# Shaping a minibinder against a DUF480 domain-containing protein

The target, from unclassified Xanthomonadales, has the sequence: MSTSDIALPLLTLIEARILGCLIEKQKTTPDQYPLSLNALMLACNQKTNRDPIMDLSLGEIGHSVRELEQRELVERAFGGRVERYQHRFDQYYGLTLRKQALLGLLMLRGPQTLNELLIRSERLADFSDAEDLRHTLDRMIEQSPPQVVKLPRAGGQREDRYQQLLAVEAARAESVETLAASAHGNAALADRVRDLETQVQALRAEIDAIHARQNADSSNP

The starting design, a 91-residue minibinder, is: GPKVEVDISVEEPEKGESPVLRVIVTTEPVTDEEAKEAIAEMKRQAEELVKKMPESGAAEIIALLAFKKLHPGNPGVQEMVEEELRKLAAQ

Folding the sequences together gives this model.
């Protein structure tokens, strides 16, 4: 009986967010890399350059980092006063820097068009043009196991999109967003409205704090 | 056993290893009807797997891609897989 056996190591959505953040920060803010757990939590919970937006606790980050460390996807850097973490995604999957950048973008922002990936990869890797990037994506699609799929455009879409295959939760992806968005949920509609208003205000305060840190970081090279 | 061999599962991790999605798909030539049956079975098994392991959401996609890759000279398989991918992209 003739068959083919394909084996794909899986990541959770939280693990993919962590690895994507480490790949991103290694390239975009190398002076602040490797990251402490607190810095990693802030990176994972950014309101910009993230889709979906998450609200992960330090405990959730610490647990997932420990799991990733056991699998040698993340490594603890020693020698500082605070424990810091760096990715070993290249070693685990044997990825070139270009492939790491594309997987990182796809893990942080979900399905993306070729042009979105080209624009967003500018600070992460050197692609000369869209054709160069497409060639890299084609190799990732043709690999066994495949790392990326090309999604044919569907109703309302103008271009095909690409999706990473290492961390996909179909209809159940809401569980992460539900944990971040509904920690104060209750049965009564009026109570639910009050809880949501409280959450909105807390998120606004968090956004302001993040913007203040981002402004301080960008104004202090 | 089954007319068209498809098996989708997740192996429990060994110490220091990730959970592994494992996909087995026939390499034997298929008719259009057998291809439809295989694709329906991939969807059925993937849906059952996701109920148990939400992180296995790529299972149907991986199986479809394997099927397409293993049957490159079969235009029926190529077209059916592309249509299923288009449906998944619309979700």
């Amino acid at each position: 009986m003739s068959t083919s056996d394909i084996a794909l190591p899986l990541l959770t959505l939280i693990e993919a967010r962590i690895l994507g953040c480490l790949i991103e920060k290694q390239k975009t803010t190398p002076d602040q890399y490797p990251l402490s757990l607190n810095a990693l939590m802030l990176a994972c919970n950014q309101k910009t350059n993230r889709d979906p937006i998450m609200d992960l606790s330090l405990g959730e980050i610490g647990h997932s980092v420990r799991e990733l460390e056991q699998r040698e996807l993340v490594e603890r850097a020693f020698g500082g006063r605070v424990e810091r973490y760096q990715h070993r995604f290249d070693q685990y999957y044997g990825l070139t820097l270009r492939k790491q950048a594309l997987l990182g973008l796809l893990m942080l922002r979900g399905p993306q068009t070729l042009n979105e990936l080209l624009i967003r990869s500018e600070r992460l890797a050197d692609f000369s043009d869209a054709e160069d990037l497409r060639h890299t994506l084609d190799r990732m699609i043709e690999q066994s196991p495949p790392q990326v799929v090309k999604l044919p455009r569907a109703g309302g879409q103008r271009e095909d999109r690409y999706q990473q295959l290492l961390a996909v939760e179909a209809a159940r992806a809401e569980s992460v967003e539900t944990l971040a968005a509904s920690a104060h949920g209750n049965a009564a509609l009026a109570d639910r409205v009050r809880d949501l208003e409280t959450q909105v205000q807390a998120l606004r305060a968090e956004i302001d704090a993040i913007h203040a840190r981002q402004n301080a970081d960008s104004s202090n090279p | 056993g089954p007319k068209v061999e498809v098996d989708i599962s997740v192996e429990e991790p060994e110490k220091g290893e990730s959970p592994v999605l494992r996909v087995i798909v026939t390499t034997e030539p298929v008719t259009d009807e057998e291809a439809k049956e295989a694709i329906a079975e991939m969807k059925r098994q993937a849906e059952e797997l996701v109920k148990k392991m939400p992180e296995s959401g790529a299972a149907e996609i991986i199986a479809l891609l394997a099927f397409k890759k293993l049957h490159p000279g079969n235009p029926g398989v190529q077209e059916m897989v592309e249509e299923e991918l288009r449906k998944l992209a619309a979700q």

The binder's second strand pairs with the target's N-terminal segment, from Ser2 to Leu10, and binder Ser18 hydrogen-bonds to target Arg71 and Tyr92. Its second and third helices cover a largely nonpolar patch comprising target Pro146, Val149, Leu151, Pro152, Leu165 and Val168.

Every structure and effect on binding here is a computed estimate, presumably reasonable but never measured. Each design mutates the incumbent, the best design so far, and is compared with it.

## 1. E5Q and V25R

E5Q and V25R make predicted binding much weaker. Binder Val25, in the pairing strand, forms a backbone hydrogen bond with target Ser4; Arg25 instead rests on Met1. Binder Gln5 loses glutamate's contact with target Thr3, and the backbone bonds from Leu21 and Val23 also disappear. Disrupted strand pairing is the likely cause, and the starting design stays.

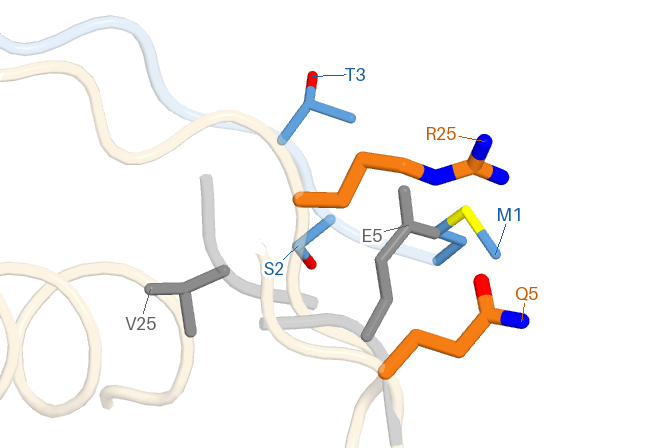
V25R and E5Q near target Met1, Ser2 and Thr3, with the old binder laid onto the new pose (old side chains gray, new orange, target blue). Here and below, any dashes link polar atoms that lie close in one sampled model; some don't hold up in repeat predictions, and the text doesn't count them.

## 2. E5D and G16K

What E5D and G16K produce is essentially unaltered binding in the model. In the binder's first strand, Asp5 trades target Thr3 for Met1. In a loop, Lys16 leans on target Gln70, which glycine only grazes. These peripheral contacts seem to add little, and neither mutation is kept.

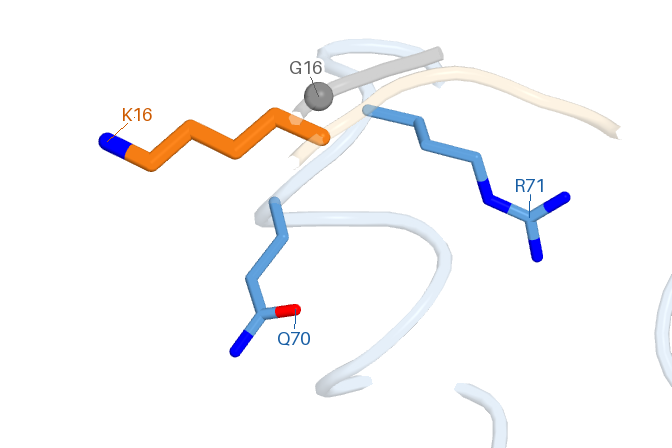
G16K beside target Gln70 and Arg71.

## 3. S56E and I61V

For S56E with I61V, the prediction is binding greatly weakened relative to the incumbent. No reliable complex emerges. Binder Ile61, in the second helix, ordinarily sits against target Val149 and Leu165, while loop residue Ser56 skirts Leu10 and Val168. Trimming the former may leave a gap, and charging the latter may be costly beside nonpolar groups.

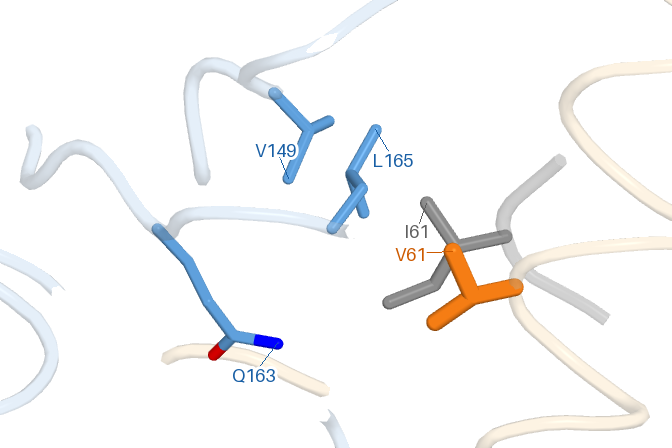
I61V, laid onto the earlier pose, near target Val149, Gln163 and Leu165.

## 4. G16Q and A89F

G16Q and A89F are together predicted to be strongly affinity-reducing. Binder Gln16 reaches target Gln70, and Phe89, in the third helix, meets Leu151 as alanine does. Elsewhere, binder Ser18 loses target Arg71, Ala58 loses Leu165, and Ile61 loses Val149. The aromatic ring may push the helices out of place, though Gln16 could contribute.

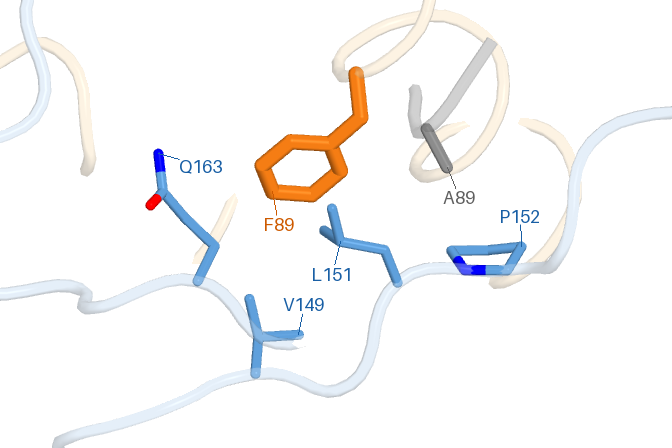
A89F beside target Val149, Leu151, Pro152 and Gln163.

## 5. G16L and E82S

With G16L and E82S, the binder is expected to underperform the incumbent. Leu16 gains contact with target Gln70, while position 82, in the third helix, only brushes Pro152 with either side chain. The contacts do not explain the decline.

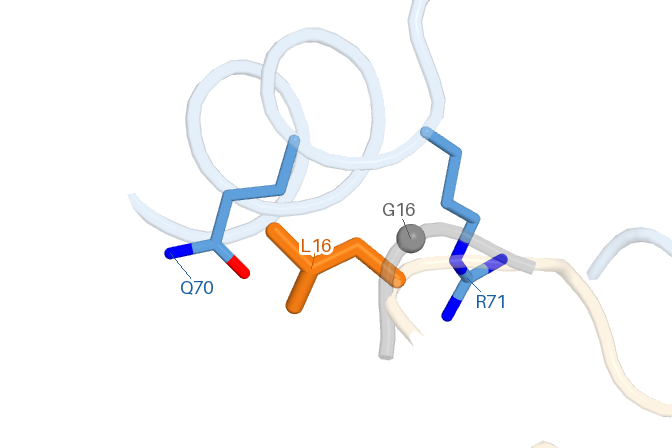
G16L next to target Gln70 and Arg71.

## 6. L21E and T27D

L21E and T27D make modelled binding far weaker. The binder can no longer be placed with confidence. In the incumbent, Leu21 pairs with the backbone of target Leu8 and lies against Leu10, while Thr27 bonds to Ser2. Both carboxylates suit a strand less well, and Glu21 would face a hydrophobic neighbour.

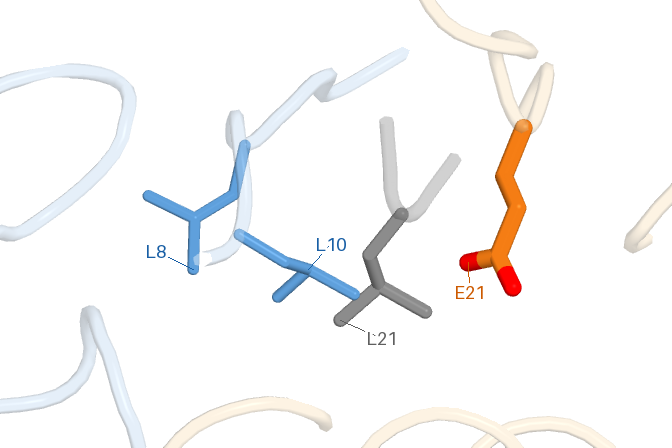
L21E, superimposed on the earlier pose, beside target Leu8 and Leu10.

## 7. G16L and P54R

What G16L and P54R produce is much weaker predicted binding. The model finds no dependable pose. Binder Pro54 lies in a loop that skims target Val168, Glu169, Ala170 and Arg172. Because the earlier Leu16 design retains a pose, suspicion falls on losing proline's rigidity or adding a bulky cation, although P54R is not tested alone.

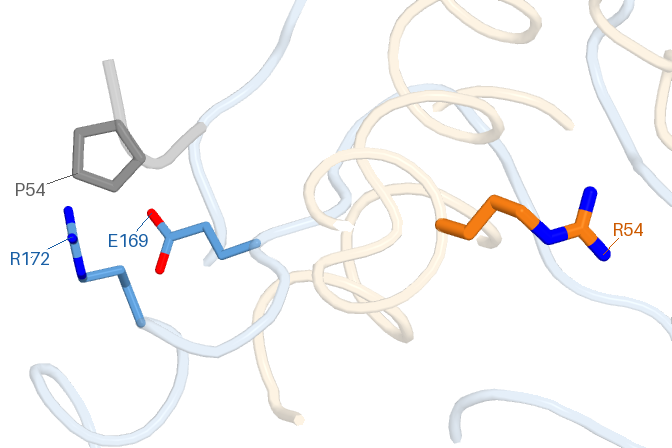
P54R, placed on the earlier pose, near target Glu169 and Arg172.

## 8. V10I and L21Y

The computed verdict on V10I with L21Y is a large loss of binding. The arrangement of the partners becomes uncertain. Both mutations enlarge binder side chains near target Leu10, which first-strand Val10 grazes and Leu21 contacts firmly. Crowding is plausible, but unconfirmed.

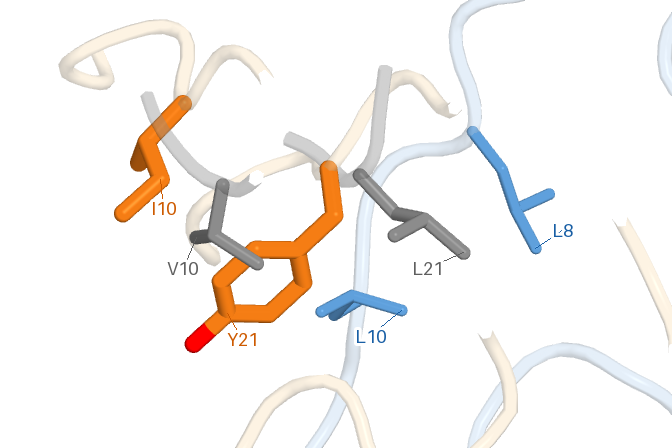
L21Y and V10I, laid onto the earlier pose, near target Leu8 and Leu10.

## 9. S18E and V23L

S18E and V23L are affinity-reducing in the prediction. Binder Glu18 touches target Arg71 and Tyr92 and still hydrogen-bonds to the tyrosine, but loses serine's bond to the arginine despite its complementary charge. Leu23 keeps its backbone bond to target Ile6 and adds packing there, while binder Ile24 loses Asp5. The larger side chains apparently fail to repay what they displace.

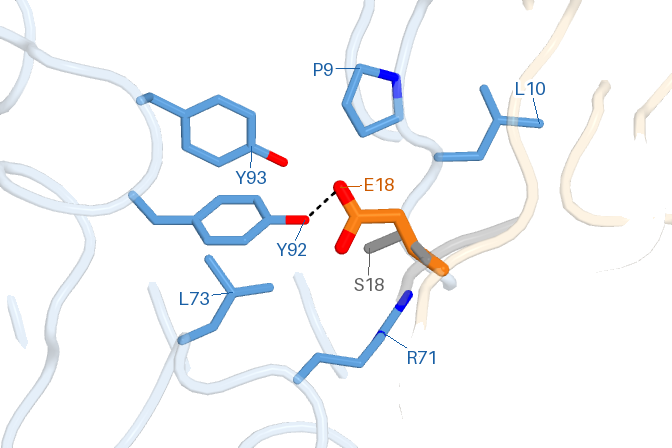
S18E among target Pro9, Leu10, Arg71, Leu73, Tyr92 and Tyr93.

## 10. D7K and V50Q

Carrying D7K and V50Q, the binder is predicted to outperform the incumbent by a wide margin. Gln50, in the first helix, reaches target Ala170, where valine has no steady contact. Position 7, in the first strand, makes no lasting contact before or after, and binder Ile62 loses target Leu8.

These small shifts hardly explain the gain; the charge reversal might act at a distance or through the binder's fold. Both mutations are carried forward.

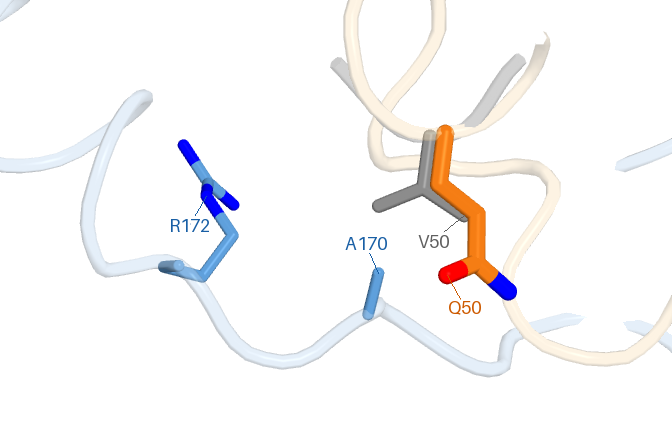
V50Q near target Ala170 and Arg172.

## 11. I62V

I62V makes predicted binding stronger. In the binder's second helix, valine meets target Pro146 and Leu165 just as isoleucine does. The contacts offer no explanation, though removing one carbon may let the helix settle more comfortably. Val62 joins the incumbent.

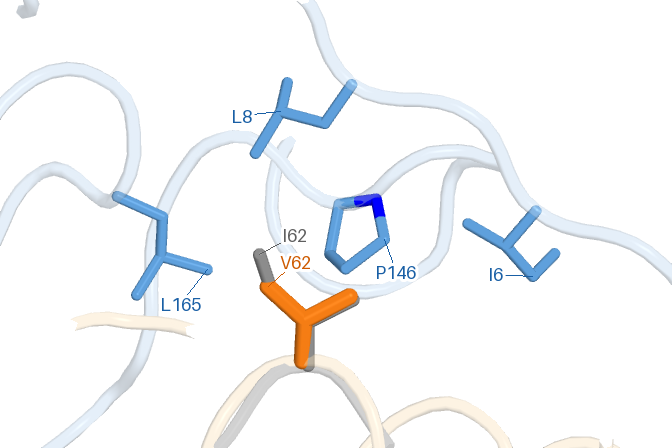
I62V among target Ile6, Leu8, Pro146 and Leu165.

## 12. Q50E and L65P

What Q50E and L65P produce is far weaker computed binding. No trustworthy pose remains. Binder Leu65 normally covers target Pro146 and Val149 from within the second helix, where proline would remove both bulk and a helical hydrogen bond. That is the likelier problem, although Glu50 also brings charge near target Ala170.

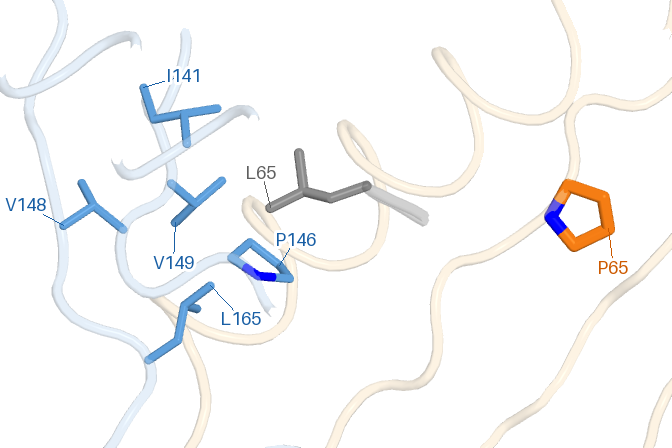
L65P, superimposed on the earlier pose, near target Ile141, Pro146, Val148, Val149 and Leu165.

## 13. A89L

For A89L, predicted binding is about unchanged. Leucine extends alanine's contact with target Leu151 to Val149 and Pro152, but binder Leu85 loses those same residues, and Val62 loses Leu165. Despite a new hydrogen bond from binder Glu28 to target Ser2, contact seems mostly redistributed. The incumbent keeps Ala89.

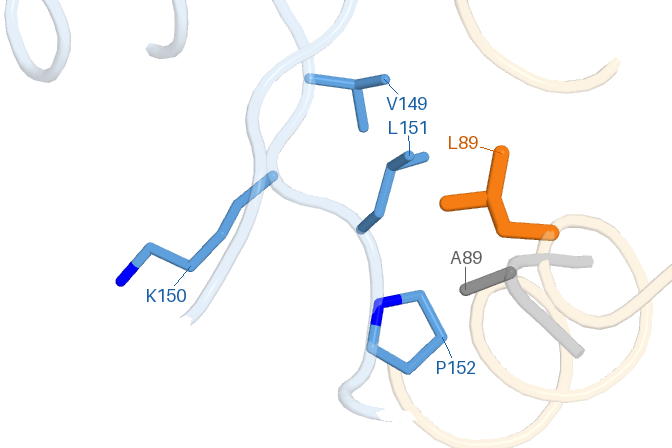
A89L beside target Val149, Lys150, Leu151 and Pro152.

## 14. A58V and A90F

A58V and A90F are modelled as sharply affinity-reducing. Binder Val58 retains alanine's contacts with target Leu165 and Val168, and Phe90, at the end of the third helix, gains firmer contact with Ala154. However, binder Val62 and Leu65 both leave target Pro146, and Val62 also leaves Leu165. Added bulk at either position may lift the second helix.

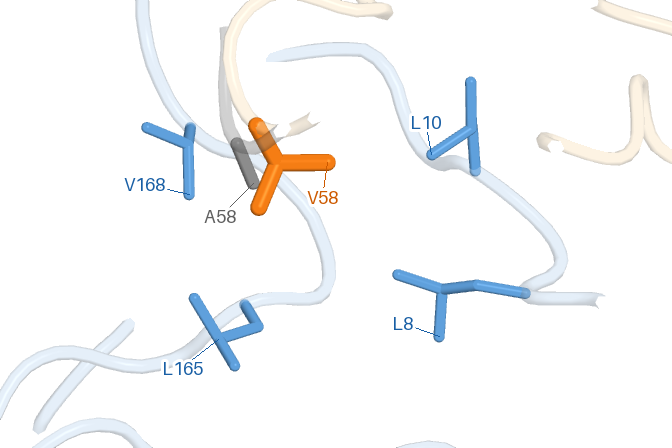
A58V among target Leu8, Leu10, Leu165 and Val168.

## 15. Q50V and E55Q

With Q50V and E55Q, the binder is expected to outperform the incumbent. The restored Val50 keeps contact with target Ala170. In the loop before the second helix, Gln55 exchanges glutamate's packing on target Leu10 for light touches on Leu10, Leu11, Thr12, Val168 and Glu169. Removing a charge beside leucines and an acid plausibly helps.

Along the strand, binder Thr26 now bonds to target Thr3 instead of Ser2 and touches Met1, Arg22 meets Ala7, and Glu5 and Ile24 release Thr3. This design becomes the incumbent.

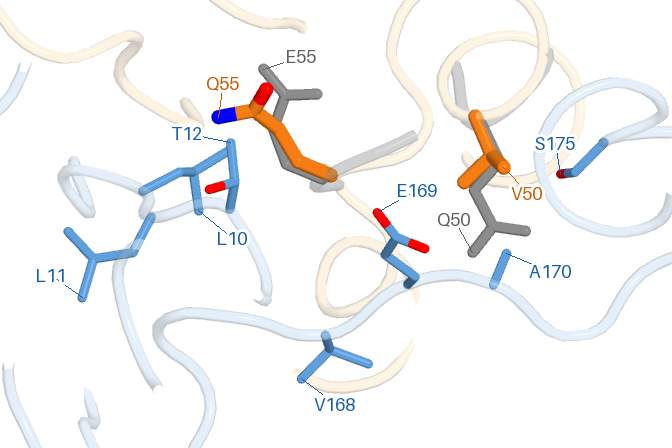
E55Q and Q50V near target Leu10, Leu11, Thr12, Val168, Glu169, Ala170 and Ser175.

## 16. Q55E

Q55E makes predicted binding much weaker. Binder Glu55 presses on target Leu10 and Thr12, while Thr26 loses Met1 and Thr3, and Arg22 shifts from Ala7 to Asp5. This lone reversal shows that the model prefers glutamine here, perhaps because a carboxylate is costly to desolvate and is repelled by target Glu169. Gln55 stays.

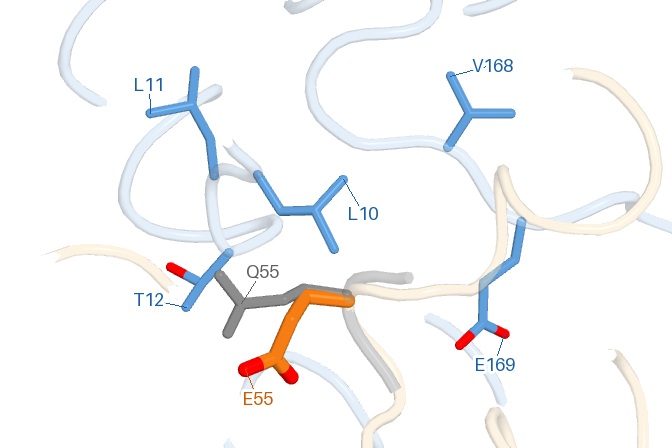
Q55E near target Leu10, Leu11, Thr12, Val168 and Glu169.

## 17. L21V and A58I

What L21V and A58I produce is a steep fall in predicted binding. Binder Val21 preserves leucine's contacts with target Leu8 and Leu10. Ile58 keeps Leu165 but exchanges Val168 for Leu10, and binder Thr26 again loses Met1 and Thr3. As in design 14, a branched residue at 58 may fit poorly, though shortening Leu21 could matter as much.

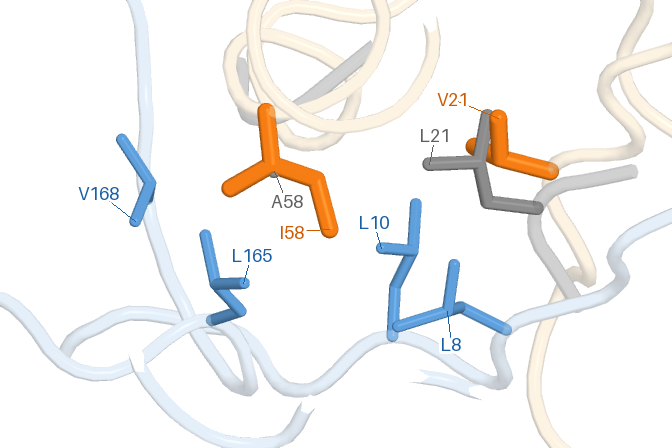
L21V and A58I among target Leu8, Leu10, Leu165 and Val168.

## 18. L21T and K43Q

The prediction for L21T with K43Q is binding greatly weakened relative to the incumbent. The complex cannot be modelled reliably. Binder Lys43, in the first helix, has no steady target contact, so the likelier cause is Thr21, which offers target Leu10 a shorter, more polar partner.

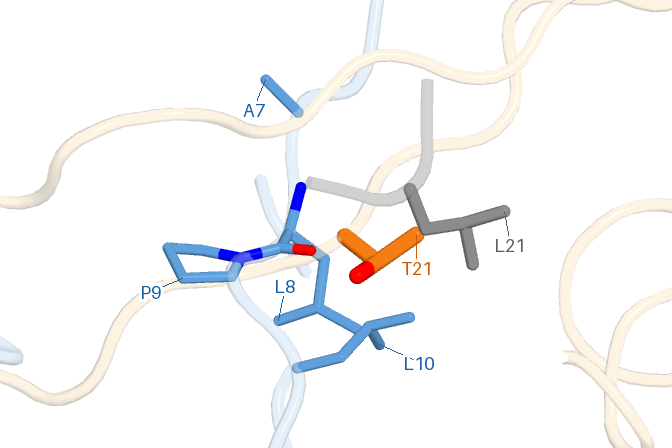
L21T, laid onto the earlier pose, beside target Ala7, Leu8, Pro9 and Leu10.

## The final design and what the target favors

The best overall is design 15, which differs from the start by D7K, E55Q and I62V. It is predicted to bind far better than the start, with a confidently modelled interface.

Its sequence is: GPKVEVKISVEEPEKGESPVLRVIVTTEPVTDEEAKEAIAEMKRQAEELVKKMPQSGAAEIVALLAFKKLHPGNPGVQEMVEEELRKLAAQ

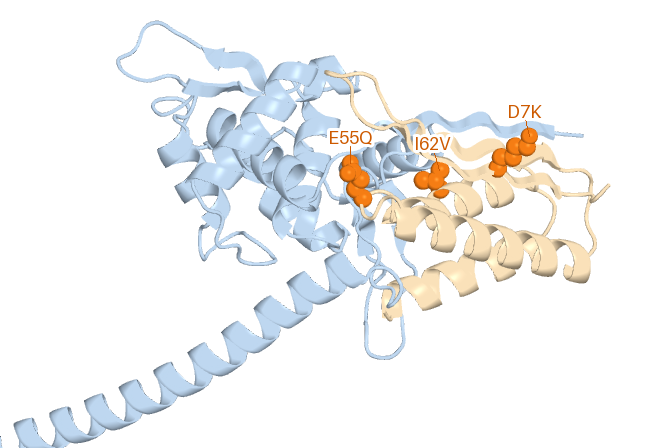
The final complex, target pale blue and binder pale orange, with side chains that differ from the start as orange spheres.

The predictions favor intact backbone pairing, with binder Pro19, Leu21, Val23, Val25 and Thr27 opposite target Leu10, Leu8, Ile6, Ser4 and Ser2. Leucine appears best suited to position 21, although every replacement comes with a second mutation. Alongside, binder Arg22 forms a salt bridge with target Asp5, and the small hydroxyl-bearing Ser18 bonds to Arg71 and Tyr92.

On the helices, they favor modest aliphatic side chains: binder Ala58, Ile61 and Leu65 over target Val168, Leu165, Val149 and Pro146, and Leu85 and Ala89 over Pro152 and Leu151. Single mutations support valine over isoleucine at 62, which finally rests on target Ile6, and neutral glutamine over glutamate at 55. Lys7 accompanies a large predicted gain, but its own role is unresolved.

The predictions argue against negative charge near target Leu10 and, more tentatively, against new charges in the pairing strand, proline within the second helix, extra bulk at 58 and aromatics at 89 or 90. Added contact brings little when it displaces the packing already there.